The site considered here, on a DUF3037 domain-containing protein from Flavobacteriaceae, poses a problem of mixed chemistry. Its short helices and loops place aromatic and aliphatic side chains next to charged groups and a glycine-rich stretch of backbone, so an antibody Fv must cover nonpolar surface while accommodating the polar groups around it. The structures and binding effects described below may be plausible, but all are computed and none is measured.

Target sequence: MQDKVVYEYAVIRVVPKIEREEFVNIGLILFSKRKRFIKFDYIIHEEKIKGFCNDFDIEQLEQNLQSFAKICSGTKDGGPIAQLEADEKFRWITAIKSSSIQSSRPHPGFSDDLEKTFARLYDELVK

Starting Fv: VH: QVQLVQSGAEVKKPGSSVKVSCKTSGGTFNRSIINWVRQAPGQGPEWMGRVILLIDSTNYAQKFQGRITITADKSTSTAYMELSSLTSEDTAIYYCAREDILLFKITGVYWGQGTLVTVSS VL: QSVLTQPPSASGTPGQRVTISCSGSSSFPDLIYVNWYQHLPGTAPKLLMSSFSGRLSGVPARFSGSKSGTSASLAISGLRSEDEADYYCASWDSSHREWVFGGGTKLTVL

Predicted structure:
Amino acid sequence: MQDKVVYEYAVIRVVPKIEREEFVNIGLILFSKRKRFIKFDYIIHEEKIKGFCNDFDIEQLEQNLQSFAKICSGTKDGGPIAQLEADEKFRWITAIKSSSIQSSRPHPGFSDDLEKTFARLYDELVK
Amino acid sequence: QVQLVQSGAEVKKPGSSVKVSCKTSGGTFNRSIINWVRQAPGQGPEWMGRVILLIDSTNYAQKFQGRITITADKSTSTAYMELSSLTSEDTAIYYCAREDILLFKITGVYWGQGTLVTVSS
Amino acid sequence: QSVLTQPPSASGTPGQRVTISCSGSSSFPDLIYVNWYQHLPGTAPKLLMSSFSGRLSGVPARFSGSKSGTSASLAISGLRSEDEADYYCASWDSSHREWVFGGGTKLTVL
Repeated sequence: MQDKVVYEYAVIRVVPKIEREEFVNIGLILFSKRKRFIKFDYIIHEEKIKGFCNDFDIEQLEQNLQSFAKICSGTKDGGPIAQLEADEKFRWITAIKSSSIQSSRPHPGFSDDLEKTFARLYDELVK
Repeated sequence: QVQLVQSGAEVKKPGSSVKVSCKTSGGTFNRSIINWVRQAPGQGPEWMGRVILLIDSTNYAQKFQGRITITADKSTSTAYMELSSLTSEDTAIYYCAREDILLFKITGVYWGQGTLVTVSS
Repeated sequence: QSVLTQPPSASGTPGQRVTISCSGSSSFPDLIYVNWYQHLPGTAPKLLMSSFSGRLSGVPARFSGSKSGTSASLAISGLRSEDEADYYCASWDSSHREWVFGGGTKLTVL
């Protein structure tokens, strides 16, 4: 009955110690080009992260994740990247590399309710 | 320090094309946005388009759609702007400008010296 | 067509405050993203103010910007002779996905 649209998502991960190759899922980004939809949300699992690296800089991690949220919300305090299209924002965020933040590969899917799909994936993969 | 060096002045006939180069040094080219702006005699600046190097995305001002191509060569840290079907109204100084972005803030803006393109019949 | 209108000239004496306006046409979106440029003859334009970052590093604090609806202003307090230049506003047109420049204001310091 309702039209389904293509979306892609990626999981945003923190890598507390690069040499151990261990990570914690901390965020989800999802976009649909046709619906001009982009959404990002995160939760910092501080106890898990510090279990891998006790002196990990949580404050810096949160500042970086807040910048991704500002970009996706499209408000003027999200800078020049916040003026981009949803697919461009997704590509920017998933292409940024830092010593501690990585993303999964993009995963395509179909949805008739992108908000519900985001909430389900966020609960399953990030929470 | 970031520097942008553009190719030299050109004289072109109507109907031809011009390709202006913009070689950058310093900083991280791949995380920048390269804009092209021109200024004709007696007129204000005019934004032509940009390339976002991290994601290889381009977009062009509507006035130039179909005549402009902006590219980059990451191995030489060089951006290019090609404008085709030239008329005398395209006579201007063409500038490249590099914007360095950290997360959501502009951390630096740098301009090339400009390239004079003269179109005369 | 989206148009940004500036007064063609402005003037002031040293120490005074000068305001340069920038007005969008009714077809221009909101002026959400406004930049101000200083242009000296024989040089490339210099970005002074950005909606994304505010006043850029190395720009004197006497330069300030404000915005209300479809209008924006650049103010220069404590005017100095080196402020004599052309000033341009620019704004992002989200419907056409392009930057649009105003026609410029020639500032003379008397």

Numbering is sequential along each chain. Antibody residues carry the prefix VH or VL, and residues without a prefix belong to the target. Each step is compared with the current lead, initially the starting Fv.

Step 1 combines VH S57->W in CDR-H2 with VL S51->I in CDR-L2. The VH serine hydrogen-bonds to E88, while the VL serine has no persistent target contact. The pair is predicted to impair binding and is discarded. The tryptophan keeps a hydrogen bond to E88 and lies against it, the isoleucine only grazes K76, and the backbone hydrogen bond from VH I55 to R91 disappears. The large ring may disturb CDR-H2, but the effects of the two mutations cannot be separated.

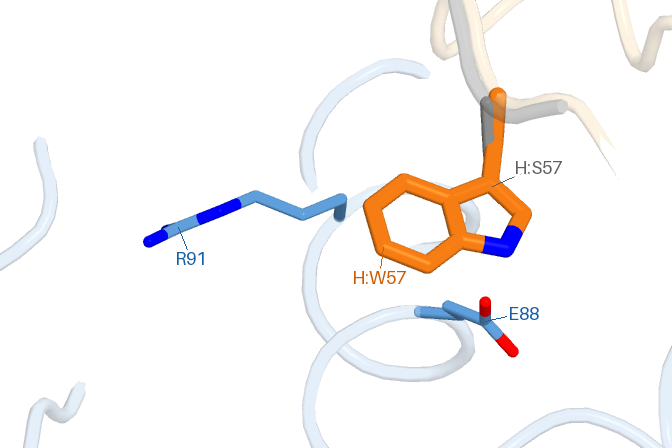
VH S57->W is shown near E88 and R91, with the old side chain in gray, the new one in orange and target residues in blue. The close-ups each come from a single predicted structure, whose polar contacts are dashed; the description keeps to bonds found in a majority of the models.

Step 2 tests VL W92->F in CDR-L3, where the indole rests on Q83. Predicted affinity is essentially unchanged, and the tryptophan stays. Phenylalanine covers the same glutamine, suggesting that a smaller ring suffices. The bond from VH I55 to R91 is lost here too, so its loss alone probably does not explain step 1.

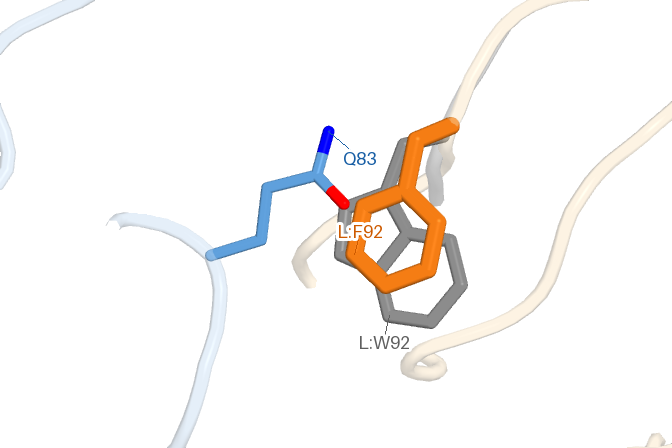
VL W92->F is shown beside Q83.

Step 3 introduces VL F52->W at a CDR-L2 position that lies over G79 and P80. No appreciable change in binding is predicted, and the mutation is not kept. Tryptophan covers the same residues, whose compact surface appears to suit either flat ring. Elsewhere, VL Y33 gains a hydrogen bond to Q83 and VH F104 loses contact with K70.

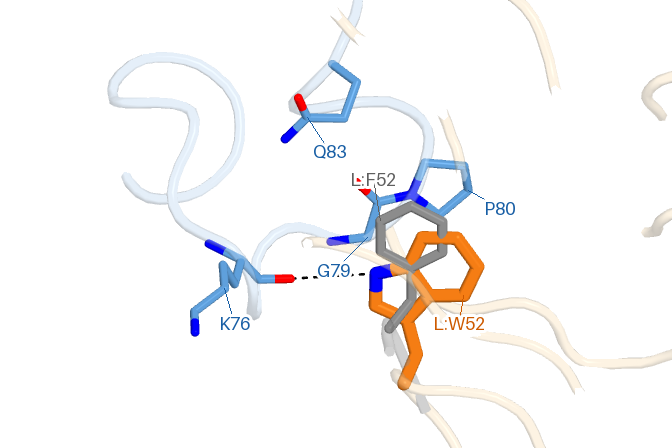
VL F52->W is shown with K76, G79, P80 and Q83.

In step 4, VH F104->S replaces a CDR-H3 ring that contacts S67, K70, I71 and G78. Predicted affinity increases, and this variant becomes the current lead. The serine gives up the helix contacts, stays against G78 and forms a backbone-to-backbone hydrogen bond with G79. Glycines leave their main chain accessible, and satisfying these polar groups may be worth more than covering the area with a purely nonpolar ring.

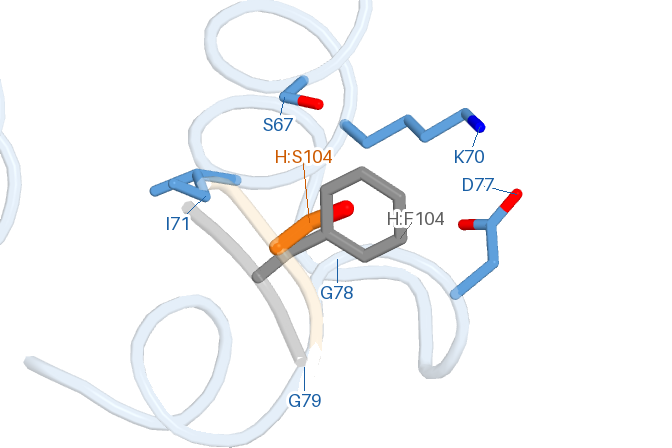
VH F104->S is shown among S67, K70, I71, D77, G78 and G79.

Step 5 pairs VH N30->D with VH I33->M in CDR-H1. The asparagine makes no lasting target contact, and the isoleucine just reaches I81. Predicted binding stays level, so neither mutation is retained. The aspartate remains off the target, the methionine settles against P80, and VH I101 gains contact with I81. These additions are presumably too minor to matter.

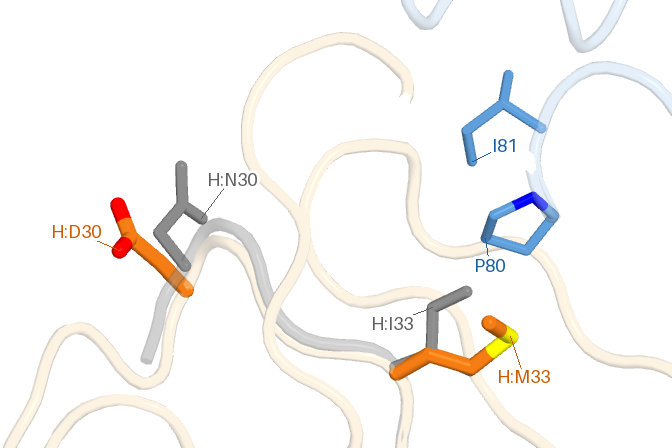
VH I33->M and VH N30->D are shown with P80 and I81.

Step 6 applies VH L54->V and VL R97->H. The CDR-H2 leucine contacts W92 and A95, while the CDR-L3 arginine lies along E85 and forms a salt bridge with E88. The combination leaves predicted affinity about the same and is set aside. Valine reaches only W92, and histidine replaces the arginine's interactions with a hydrogen bond to E85. New contacts may compensate, as VH R31 leans on W92 and hydrogen-bonds to its backbone while VH I33 meets P80.

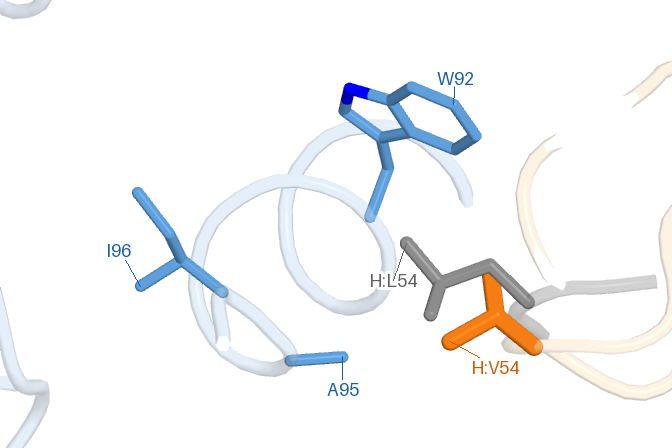
VH L54->V is shown next to W92, A95 and I96.

Step 7 joins VH S57->Q to VL Y33->F. The serine bonds to E88, and the CDR-L1 tyrosine rests against K76 and Q83. The predicted effect is neutral, and the current lead stands. Glutamine lies against E88 and hydrogen-bonds to both it and R91, while phenylalanine preserves the tyrosine's contacts. VH R50 also bonds to Q83, and VH I101 touches I81. The added hydrogen bonds may gain little because they replace bonds to water.

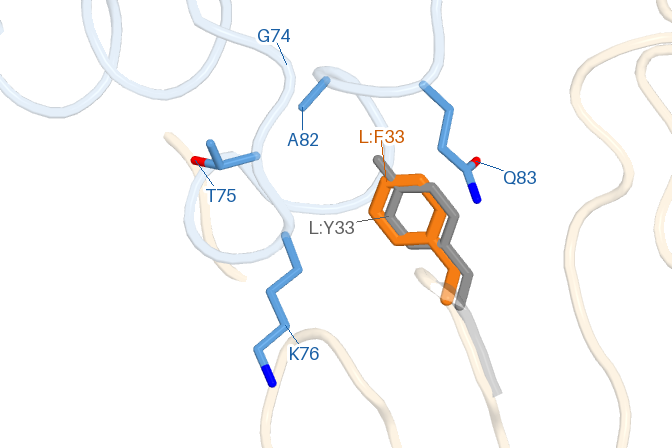
VL Y33->F is shown near G74, T75, K76 and Q83.

Step 8 alters CDR-H3 with VH I101->T and VH S104->W. The isoleucine spans P80 and W92, and the serine sits at G78, bonded through its backbone to G79. Predicted affinity decreases, and both mutations are dropped. Threonine retains only W92, although VL Y33 now reaches P80. Tryptophan contacts S67 and I71 and hydrogen-bonds to S67, but leaves the glycines. Either losing that backbone interaction or placing a polar threonine on nonpolar surface could account for the result.

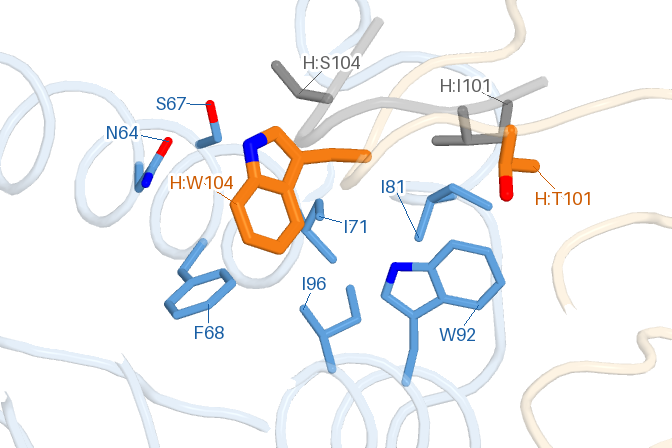
VH S104->W and VH I101->T are shown with S67, I71, I81 and W92.

Step 9 changes adjacent CDR-L1 residues, VL I32->Y and VL Y33->R. In the current lead, the isoleucine only brushes K76, and the tyrosine contacts K76 and Q83. Binding is predicted to be much the same, and the pair is not adopted. The new tyrosine finds no stable partner. Arginine keeps Q83 and trades K76 for a hydrogen bond to the G74 backbone, apparently an even exchange.

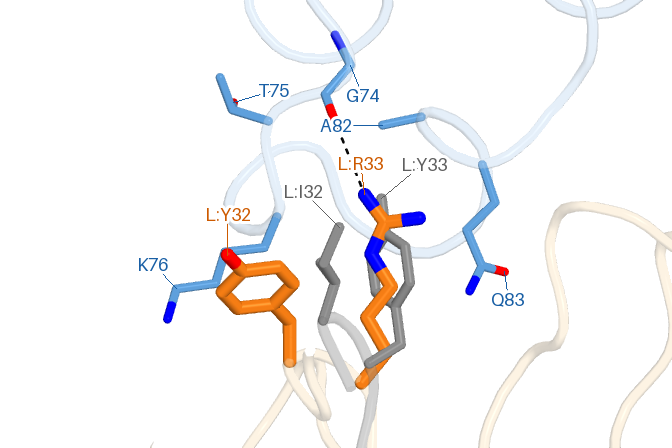
VL Y33->R and VL I32->Y are shown near G74, K76 and Q83.

Step 10 makes VH R50->A and VH I52->F in CDR-H2. The arginine lightly touches Q83 and L84, and the isoleucine lies against L84 and W92. Together the mutations are predicted to impair binding, so the current lead is unchanged. Alanine falls short of the target, while phenylalanine contacts I81 and L84 but not W92. A branched aliphatic side chain may fit better beside that indole, though removing the arginine could also contribute.

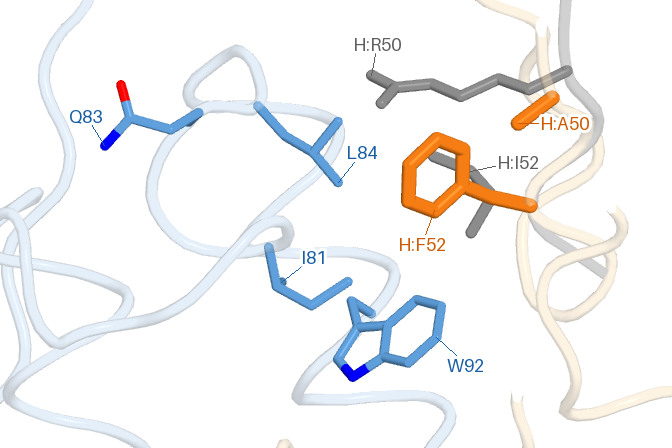
VH I52->F and VH R50->A are shown with I81, Q83, L84 and W92.

Step 11 examines VL Y33->R alone, again replacing the ring that rests on K76 and Q83. Predicted affinity holds steady, and tyrosine is retained. As in step 9, arginine lies along Q83 and bonds to the G74 backbone. The position thus seems to accept either a ring or a long polar side chain.

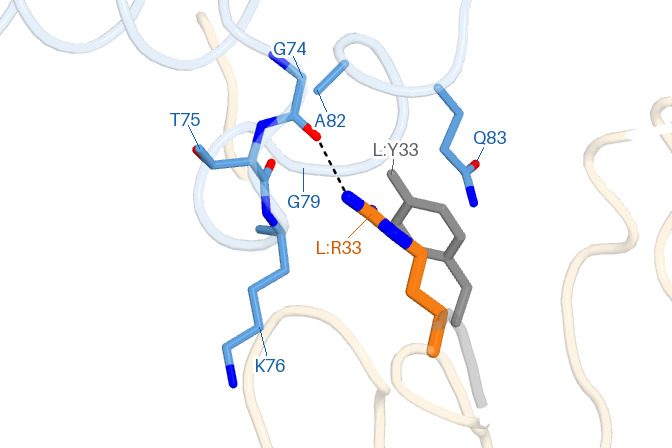
VL Y33->R is shown beside G74, K76 and Q83.

Step 12 revisits VL F52->W, now with serine at VH 104 and with the phenylalanine contacting G79, P80 and Q83. The mutation makes no real difference to predicted binding and is not carried forward. Tryptophan maintains these contacts and adds hydrogen bonds to the backbone of K76 and G79. The contacts alone do not explain the lack of benefit.

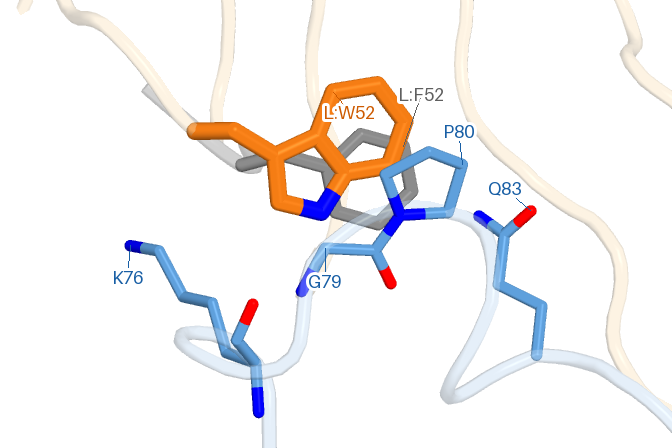
VL F52->W is shown against K76, G79, P80 and Q83.

Step 13, VL R97->G, removes the side chain that contacts E85 and pairs with E88. Predicted affinity is about equal to that of the current lead, which is kept. Glycine makes no sustained contact, but VH I33 meets P80, VH I101 meets I81 and VH R50 bonds to Q83. Together with step 6, this suggests that the salt bridge is dispensable or readily compensated.

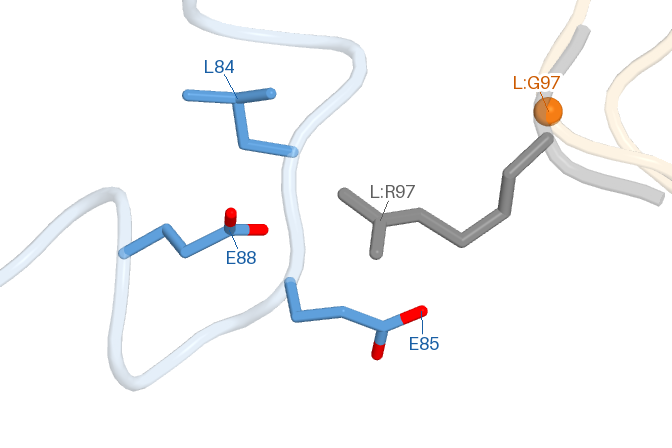
VL R97->G is shown near L84, E85 and E88.

Step 14 tests VL I32->W, where the isoleucine has only marginal contact with K76. Little change in binding is predicted, and isoleucine remains. The indole lies more fully against K76, but covering a flexible lysine at the edge of the site probably contributes little.

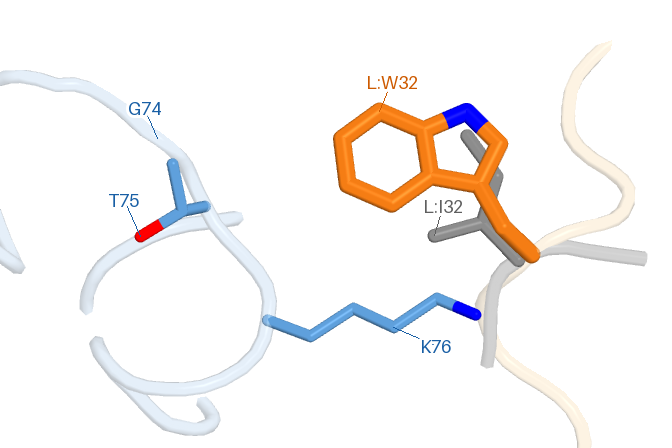
VL I32->W is shown with G74, T75 and K76.

Step 15 introduces VH L54->W and VH I55->W at the tip of CDR-H2. The leucine contacts W92 and A95, and the isoleucine contacts E88, R91 and W92. Predicted affinity decreases sharply, and the pair is rejected. VH W54 leaves A95, spreads over I81, L84, R91 and W92, and bonds to the E88 backbone. VH W55 contacts D87, E88 and R91 and bonds to D87. VH R31 engages W92, while VH I52 shifts from W92 to E88. Despite the new contacts, the paired indoles likely displace a well-fitted aliphatic cluster, although neither is tested alone.

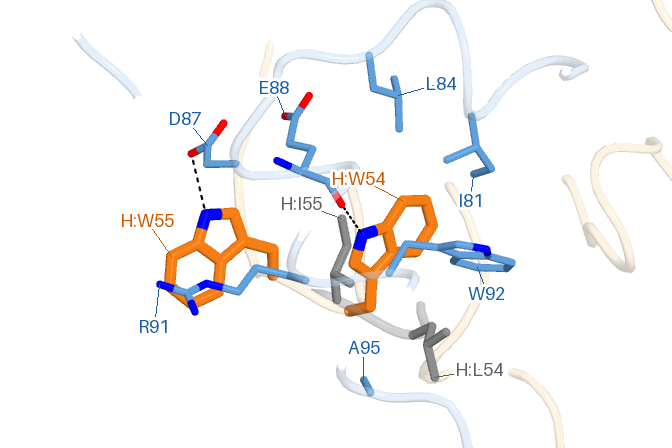
VH L54->W and VH I55->W are shown among I81, L84, D87, E88, R91, W92 and A95.

Step 16 combines VH L103->F and VH S104->H in CDR-H3. The leucine contacts N64 and S67, and the serine adjoins G78 and bonds to the G79 backbone. The pair is predicted to improve binding and gives the new current lead. Phenylalanine keeps the leucine's partners, extends to F68 and I96, and makes a backbone hydrogen bond to W92. Histidine contacts S67, K70, I71 and G78, with hydrogen bonds to S67 and the D77 backbone. The phenyl ring plausibly fills a nonpolar recess, while the imidazole regains the helix contacts and still bonds to the loop. Their individual contributions are unresolved.

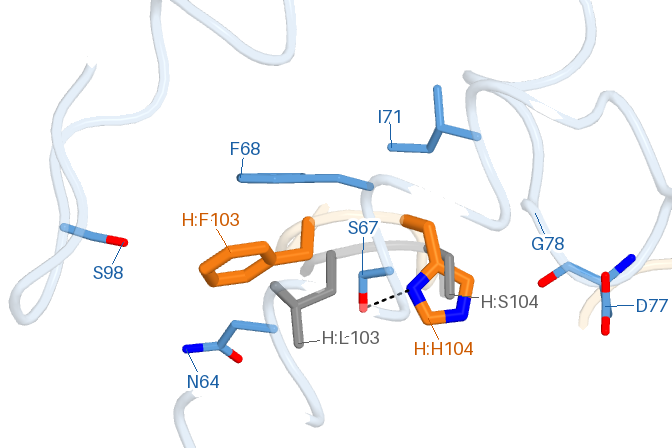
VH S104->H and VH L103->F are shown with N64, S67, F68, I71, D77 and G78.

Step 17 tests VL Y33->F alone, removing the hydroxyl from the ring that contacts K76 and Q83. Predicted affinity is effectively unaltered, and the mutation is not adopted. Phenylalanine keeps both contacts and VL F52 gains one with K76, so the hydroxyl appears unnecessary.

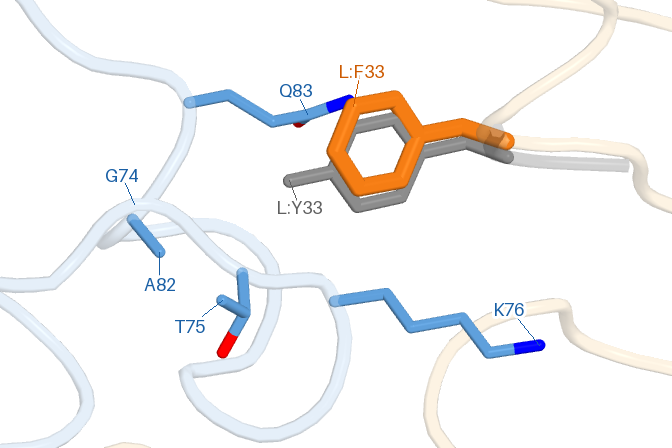
VL Y33->F is shown alongside G74, T75, K76 and Q83.

The best design overall is that of step 16, which differs from the start by VH L103->F and VH F104->H. It has a confidently modelled interface and higher predicted affinity than the starting Fv.

Final Fv: VH: QVQLVQSGAEVKKPGSSVKVSCKTSGGTFNRSIINWVRQAPGQGPEWMGRVILLIDSTNYAQKFQGRITITADKSTSTAYMELSSLTSEDTAIYYCAREDILFHKITGVYWGQGTLVTVSS VL: QSVLTQPPSASGTPGQRVTISCSGSSSFPDLIYVNWYQHLPGTAPKLLMSSFSGRLSGVPARFSGSKSGTSASLAISGLRSEDEADYYCASWDSSHREWVFGGGTKLTVL

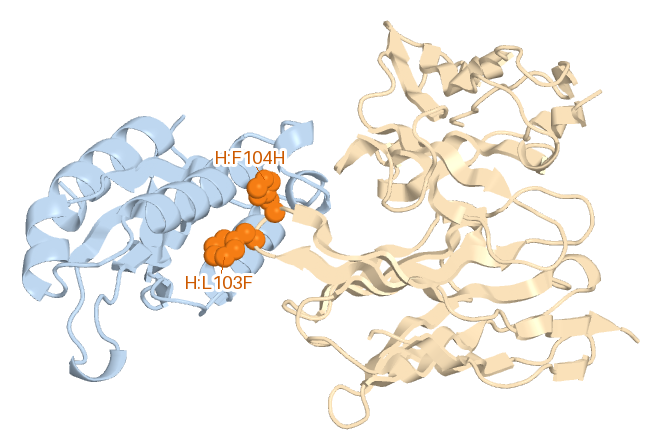
The final complex is shown with the target in pale blue, the Fv in pale orange and the side chains that differ from the start as orange spheres.

The predictions favor an interface carried mainly by CDR-H2 and CDR-H3. Aliphatic side chains at VH 52, 54, 55 and 101 gather around target W92, while VH S57 bonds to E88 and VH I106 covers P80. At VH 104, a small or medium-sized polar residue that can bond to the backbone between D77 and G79 is preferred, and the best combination tested is histidine there with phenylalanine at VH 103, directed toward F68 and I96.

VL is more permissive in these models. Either phenylalanine or tryptophan serves at VL 52 over G79 and P80, and at VL 92 against Q83, while VL 32, 33 and 97 tolerate quite different side chains. Extra hydrogen bonds at this periphery bring no clear predicted gain. The main feature to avoid is added aromatic bulk in CDR-H2, especially tryptophans at both VH 54 and 55, and tryptophan at VH 104 with threonine at VH 101 is also disfavored. Because each of these predicted losses arises from paired mutations, the caution applies most firmly to the combinations tested.